The target is a DUF4325 domain-containing protein from Alphaproteobacteria.

Target sequence: MTEISIARDFSRTPGGRFRRHGPFSGEDFRERHLEGALVAALKSGEPIVIQFDGVAGLPSSFLEEAFGGLVRRHPNESVVRLLQFSATERALLPYVALAKQYVQEAAVSA

Starting nanobody, numbered sequentially along the chain: QVQLVESGGGSVQAGGSLRLSCAASGQTDGIYGMGWFRQAPGKEREGVAALSTRSGKTYYADSVKGRFTVSLDNAKNTVYLQMNSLKPEDTALYYCAALEAPPVFWDQPQLWDYWGQGTQVTVSA

Computed backbone of the complex, before any changes:
């Protein structure tokens, strides 16, 4: 099982959708952290757990590009099944719900 | 970057109508949602109405359904809020907002990317 903490492993204050918009973008997170984790998870069958605790905020475009983007680039059922989202902080539950919805919408469009 | 400029605010008697406009400029081709929020003194900012620029789906707070209509002019990158049957409770600073992702949880202010400076709407009894 691979755990990636957005706050500890990337940024407490992620940026927007693309690298051209600034540092710590959804594109940047996907390419630097999620793509490699997916390769490992496909081989092991173990999920990728995305830990939300500790972030100060998350743009919707970051979430859509990171997680919706991952599904679009890997249009197979294993990506949706392998992604898990975790938060214990109540204020972060809306971001978890949003990430799940963007993954579902990207999977339907594939 | 996206800039948002609201207009159309003002004072009106209860039962009256106002139409707010919000013109978007800059890098607007990545905008998937546009909407309206409001904040009365001493209260939290709340969602009023929003739409998806892609699907055209609209969203309304229960307190304004049937009285307010949100619409979009794609050619002008301008969102409108038609406010009819205005009540004193509608008095607030009205903000335009834009979102670079689908507005699935449209009424959560923390999920929106860009904000205008606001336009005052005052409704007298």
């Amino acid at each position: 099982m691979t755990e990636i903490s957005i706050a500890r492993d990337f940024s407490r204050t992620p940026g927007g959708r693309f690298r051209r918009h600034g540092p710590f973008s959804g594109e940047d997170f996907r390419e630097r952290h999620l793509e490699g984790a997916l390769v490992a998870a496909l081989k092991s069958g173990e999920p990728i757990v995305i830990q939300f605790d500790g972030v100060a905020g998350l743009p919707s475009s970051f979430l859509e590009e990171a997680f919706g983007g991952l599904v679009r680039r890997h249009p197979n059922e294993s990506v949706v099944r392998l992604l898990q989202f975790s938060a214990t902080e109540r204020a972060l539950l809306p971001y978890v719900a949003l990430a799940k919805q963007y993954v579902q919408e990207a999977a339907v469009s594939a | 970057q996206v800039q948002l400029v609201e207009s159309g605010g003002g004072s009106v008697q209860a039962g009256g109508s106002l139409r707010l406009s919000c013109a978007a400029s800059g890098q607007t081709d990545g905008i998937y949602g546009m909407g309206w929020f409001r904040q009365a003194p001493g209260k939290e900012r709340e969602g009023v109405a929003a739409l998806s620029t892609r699907s055209g789906k609209t969203y309304y707070a229960d307190s304004v359904k049937g009285r307010f209509t949100v619409s979009l002019d794609n050619a002008k990158n301008t969102v409108y809020l038609q406010m009819n049957s205005l009540k004193p409770e509608d008095t607030a600073l009205y903000y335009c907002a834009a979102l670079e992702a689908p507005p699935v949880f449209w009424d959560q202010p923390q999920l929106w990317d860009y904000w205008g400076q606001g336009t005052q709407v005052t409704v007298s009894a």

All structures and outcomes here are computed rather than measured, with each effect judged by comparing predicted interfaces.

What does V104D do to the starting design, the first template? It underperforms in silico. The binder's Val104, in the CDR3 loop, rests against Gln101 and Tyr102 on a target helix, whereas the aspartate variant has no reliable placement. A charged group is probably costly to bury against that aromatic ring.

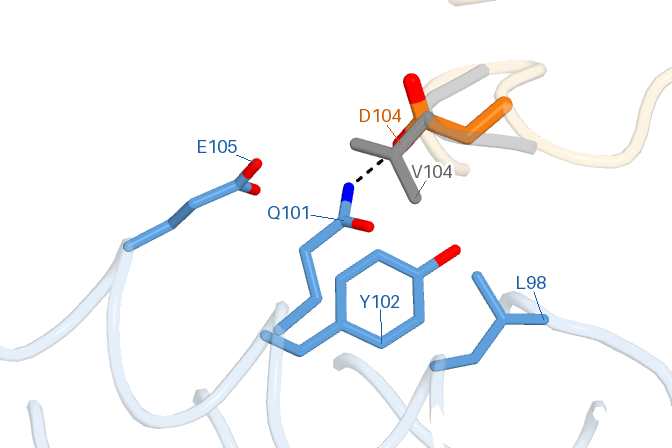
V104D beside target Gln101, Tyr102 and Glu105, with the old side chain in gray, the new one in orange and the target's residues in blue. The close-ups each come from a single predicted structure, whose polar contacts are dashed; the discussion ignores those that don't recur across predictions.

How does L99Q+A101L fare? This step also underperforms the template. In CDR3, Leu99 only grazes the target's Ser60, while Ala101 fits against the target's Ser60 and Tyr102. The variant cannot be placed with confidence. Leucine may crowd the small space alanine fills, but either swap could be responsible.

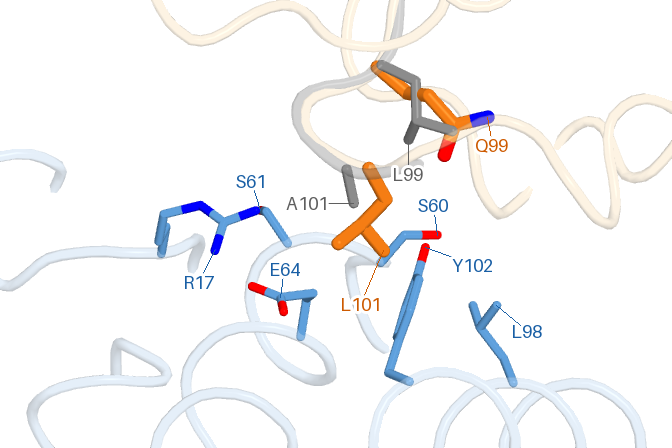
L99Q+A101L laid onto the template's pose, near target Ser60, Glu64 and Tyr102.

What happens with L111M? The design underperforms in silico. Leu111 of CDR3 makes a backbone hydrogen bond to the target's Ser60 and lies against its Tyr95 and Leu98. With methionine, the binding arrangement becomes uncertain. Both side chains are hydrophobic, so the flexible, unbranched one may simply fill this site less firmly.

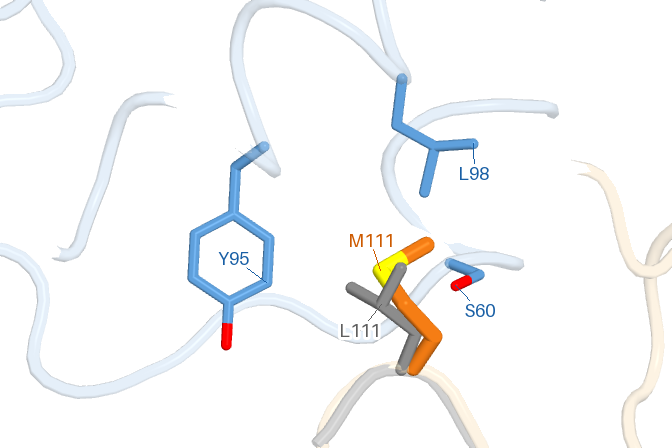
L111M laid onto the template's pose, with target Ser60, Tyr95 and Leu98.

What comes of P102T+L111A? The pair underperforms the template. The binder's Pro102, also in CDR3, sits against the target's Tyr102 and hydrogen-bonds to it through the backbone, while Leu111 covers target Tyr95 and Leu98. No dependable pose emerges. Losing proline's rigidity or leucine's bulk could each account for that.

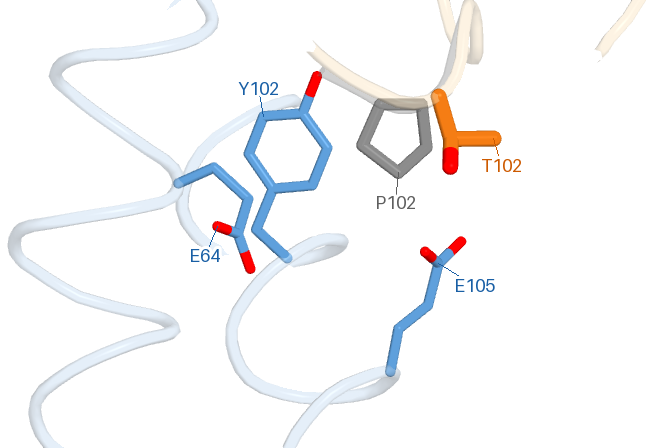
P102T laid onto the template's pose, near target Glu64, Tyr102 and Glu105.

How does D113N compare? In silico, it underperforms. Asp113 of CDR3 only brushes the target's Pro59, Ser60 and Ser61, yet its uncharged counterpart leaves the pose in doubt. Such light contacts do not explain the result, though the charge might help shape the loop.

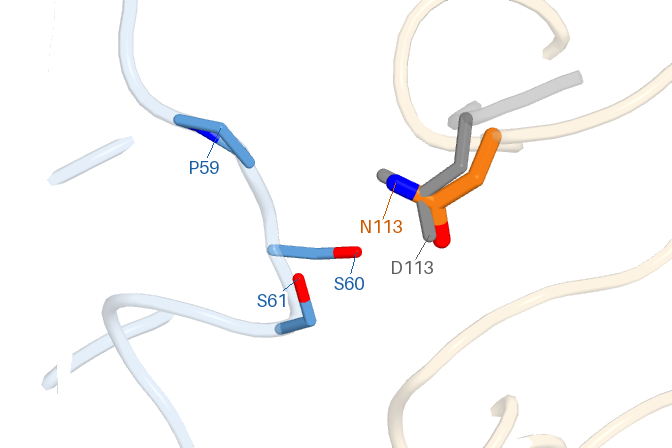
D113N beside target Pro59, Ser60 and Ser61.

What is the effect of A101G+V104T? The template outperforms this variant. The binder's Ala101 and Val104 both lean on the target's Tyr102, and the altered loop finds no convincing position. Glycine removes a methyl group and threonine replaces one with a hydroxyl, so lost nonpolar contact at either site is a plausible cause.

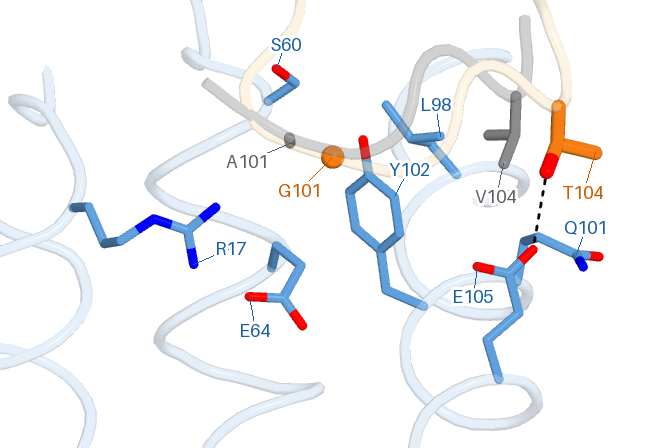
A101G+V104T near target Ser60, Gln101 and Tyr102.

Where does P102T+V104S land? It underperforms in silico. Two nonpolar binder residues that touch the target's Tyr102 give way to hydroxyl-bearing ones, and the modelled complex becomes unreliable. The aromatic ring may prefer nonpolar neighbors, although this step cannot separate the two swaps.

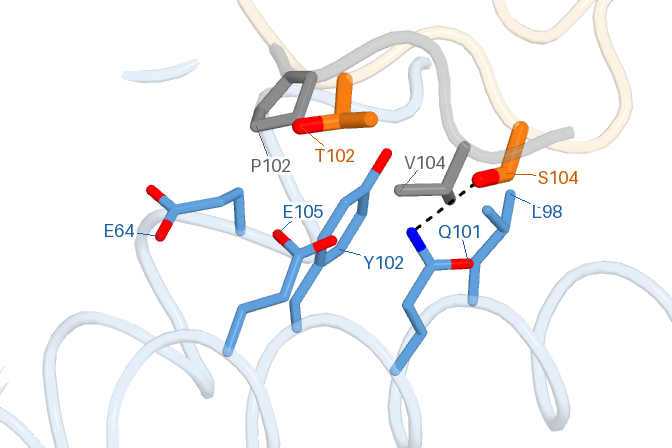
P102T+V104S near target Gln101, Tyr102 and Glu105.

What follows from L99G? The variant underperforms the template. The binder's Leu99 has just a glancing contact with target Ser60, but with glycine there the nanobody has no clear placement. Leucine may support CDR3 from within, a role its target contacts would not reveal.

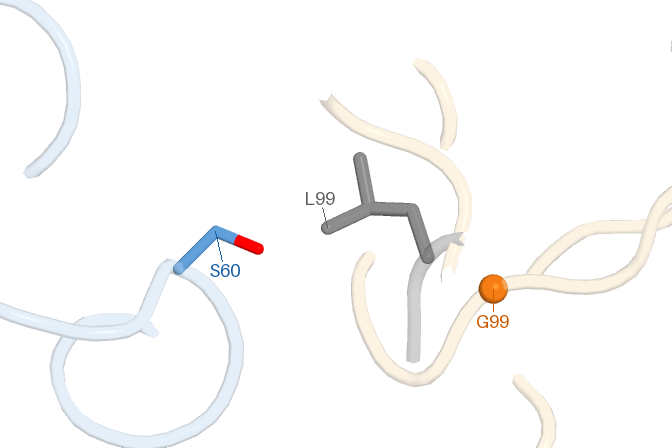
L99G beside target Ser60.

And what of D113G? It too underperforms in silico. Removing the binder's side chain near target Pro59, Ser60 and Ser61 leaves the pose unsettled, as asparagine did. Together, these steps suggest that aspartate matters more than its faint contacts imply.

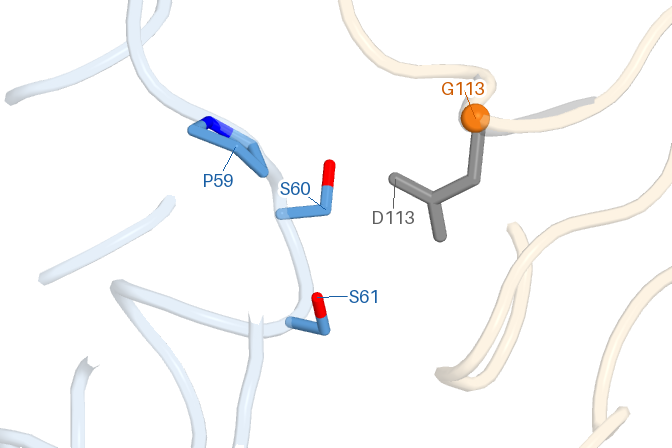
D113G laid onto the template's pose, with target Pro59, Ser60 and Ser61.

What does F105I+Q110L bring? It outperforms the template by a wide margin in silico and takes its place. In CDR3, Ile105 keeps the contacts phenylalanine had with the target's Ala97 and Leu98. Nearby, Gln110 hardly reached the target's Pro94 and Tyr95, whereas Leu110 settles against both. Better coverage of this hydrophobic helix face probably helps, but neither swap can be credited alone.

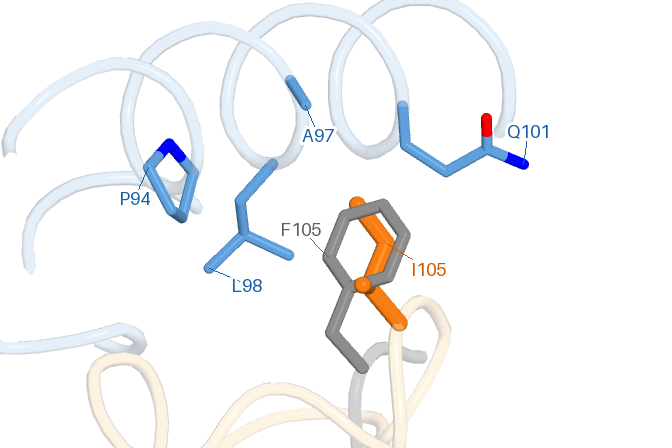
F105I among target Pro94, Ala97, Leu98 and Gln101.

How does Q108V+D113L do on this template? It underperforms badly. In CDR3, Gln108 skims the target's Pro94, and Asp113 skims its Pro59 and Ser60. With both made hydrophobic, no trustworthy pose remains. The result fits the earlier losses on replacing Asp113, though the valine may contribute.

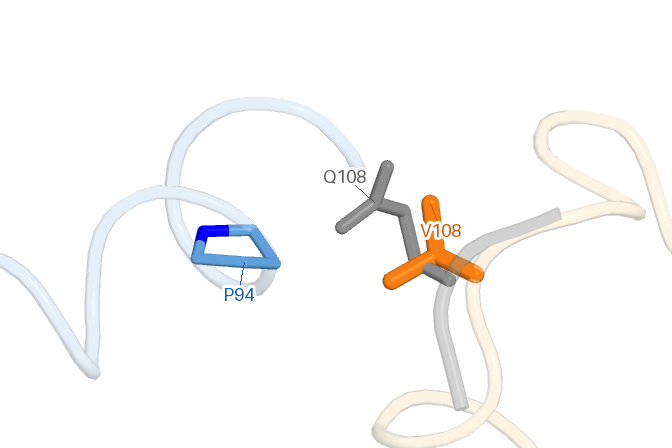
Q108V beside target Pro94.

What does P102T do by itself? The design underperforms by a large margin in silico. The binder's Pro102 provides both packing and a backbone hydrogen bond to the target's Tyr102, and the threonine variant cannot be positioned reliably. Proline's ring likely supplies a nonpolar surface while holding the backbone ready for that bond.

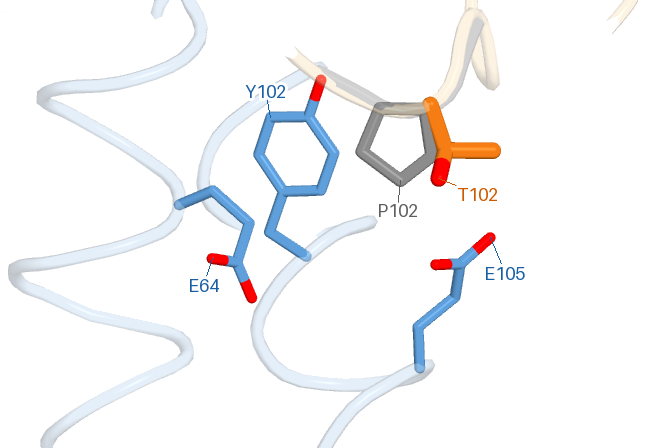
P102T near target Glu64, Tyr102 and Glu105.

What difference does V104I make? It heavily underperforms the template. The binder's Val104 now nestles among target Gln101, Tyr102 and Glu105, and with isoleucine the pose is no longer credible. Since the swap adds only one carbon and stays hydrophobic, the site seems to limit size as well as polarity.

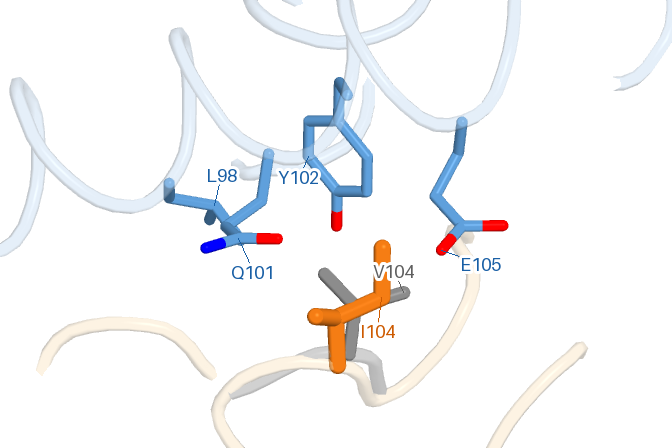
V104I beside target Gln101, Tyr102 and Glu105.

How does L111F turn out? This swap outperforms the template in silico and is carried forward. Like leucine, the binder's Phe111 makes a backbone hydrogen bond to target Ser60 and lies against target Pro94, Tyr95 and Leu98. The partners are unchanged, so the gain may come from a broad, rigid ring covering them more fully than leucine or methionine can.

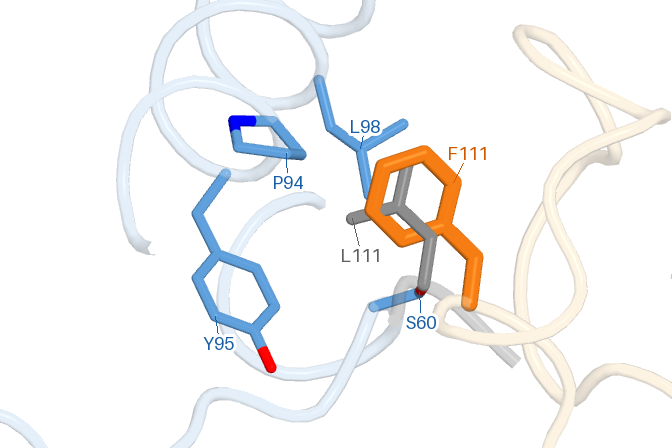
L111F with target Ser60, Pro94, Tyr95 and Leu98.

What happens when V104T is made alone? It underperforms the new template. The binder's Thr104 still meets target Glu105 but lacks valine's contacts with target Gln101 and Tyr102, and the binder's Ile105 also slips off Gln101. Threonine is close to valine in shape, which points to its polar hydroxyl as the likely problem.

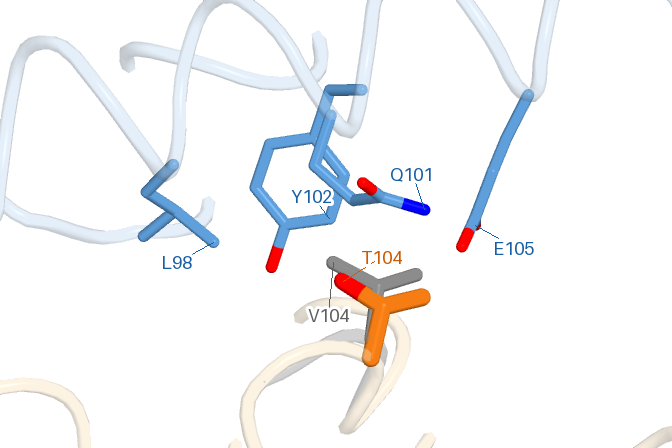
V104T near target Leu98, Gln101, Tyr102 and Glu105.

What is the result of E100Q+F111I? In silico, the pair underperforms sharply. Gln100 in CDR3 keeps glutamate's backbone hydrogen bond to Arg17, on a target loop. The binder's Ile111 still touches target Pro94 and Leu98 but loses Tyr95 and the bond to Ser60.

New contacts do not make up the difference: binder Leu99 meets target Ser60, binder Ala101 meets target Tyr102, and binder Asp113 hydrogen-bonds to the Ser60 backbone. The poorer fit at 111 may be the cause, as may the loss of negative charge near the arginine.

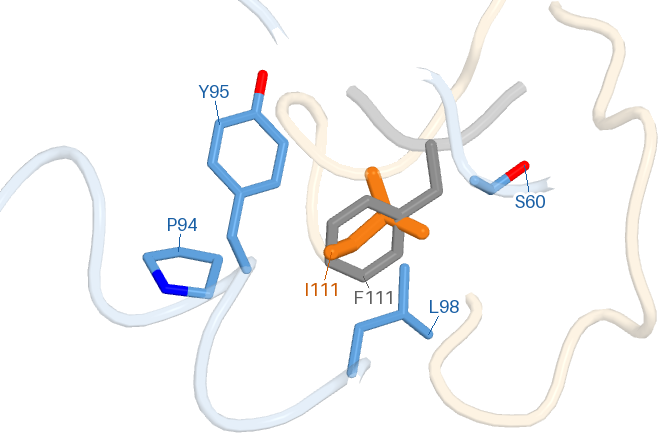
F111I with target Ser60, Pro94, Tyr95 and Leu98.

How does E100D+I105F measure up? The template outperforms it by far. The binder's Asp100 retains the backbone bond to target Arg17, and its Phe105 touches target Ala97, Leu98 and Gln101 just as isoleucine does. Binder Ala101 even gains a contact with target Glu64, so the contacts do not explain the drop. Either the shorter acid or the bulkier ring may fit less well.

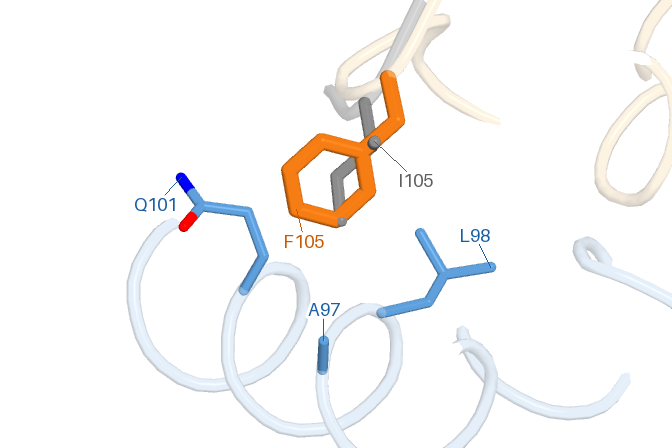
I105F beside target Ala97, Leu98 and Gln101.

The best design overall carries F105I+Q110L+L111F. It far outperforms the starting nanobody in silico, and its interface is predicted with confidence.

Final sequence: QVQLVESGGGSVQAGGSLRLSCAASGQTDGIYGMGWFRQAPGKEREGVAALSTRSGKTYYADSVKGRFTVSLDNAKNTVYLQMNSLKPEDTALYYCAALEAPPVIWDQPLFWDYWGQGTQVTVSA

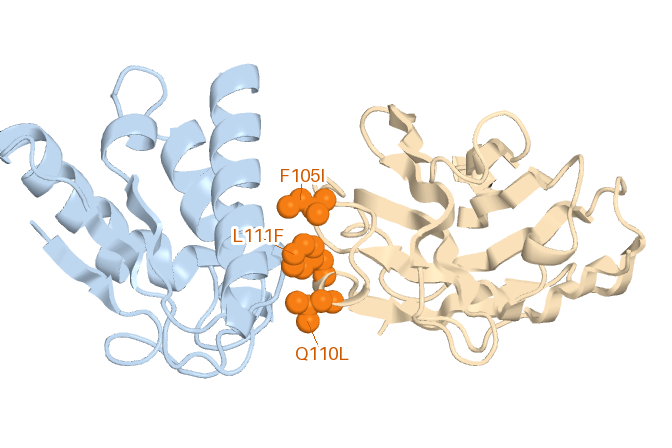
The whole final complex, with the target in pale blue, the binder in pale orange and the side chains that differ from the start as orange spheres.

For this target, the predictions favor a CDR3 that lays well-fitted nonpolar side chains along the helix running from Pro94 to Glu105. Phenylalanine is preferred at binder position 111, where it covers target Pro94, Tyr95 and Leu98 while its backbone bonds to Ser60. Binder Ile105 and Leu110 extend that coverage, although their benefit is established only as a pair.

Around the target's Tyr102, the predictions favor keeping the binder's Pro102 for its ring and backbone bond, and Val104 for its compact, nonpolar shape. They also support retaining binder Ala101 against target Ser60 and binder Glu100 near target Arg17, though those two are changed only alongside other swaps.

The changes to avoid, on this computed evidence, are polar or larger side chains at binder position 104, threonine at 102 and methionine at 111. The binder's Leu99 and Asp113 are also best left alone: they scarcely touch the target, yet every variant that replaces either one underperforms in silico.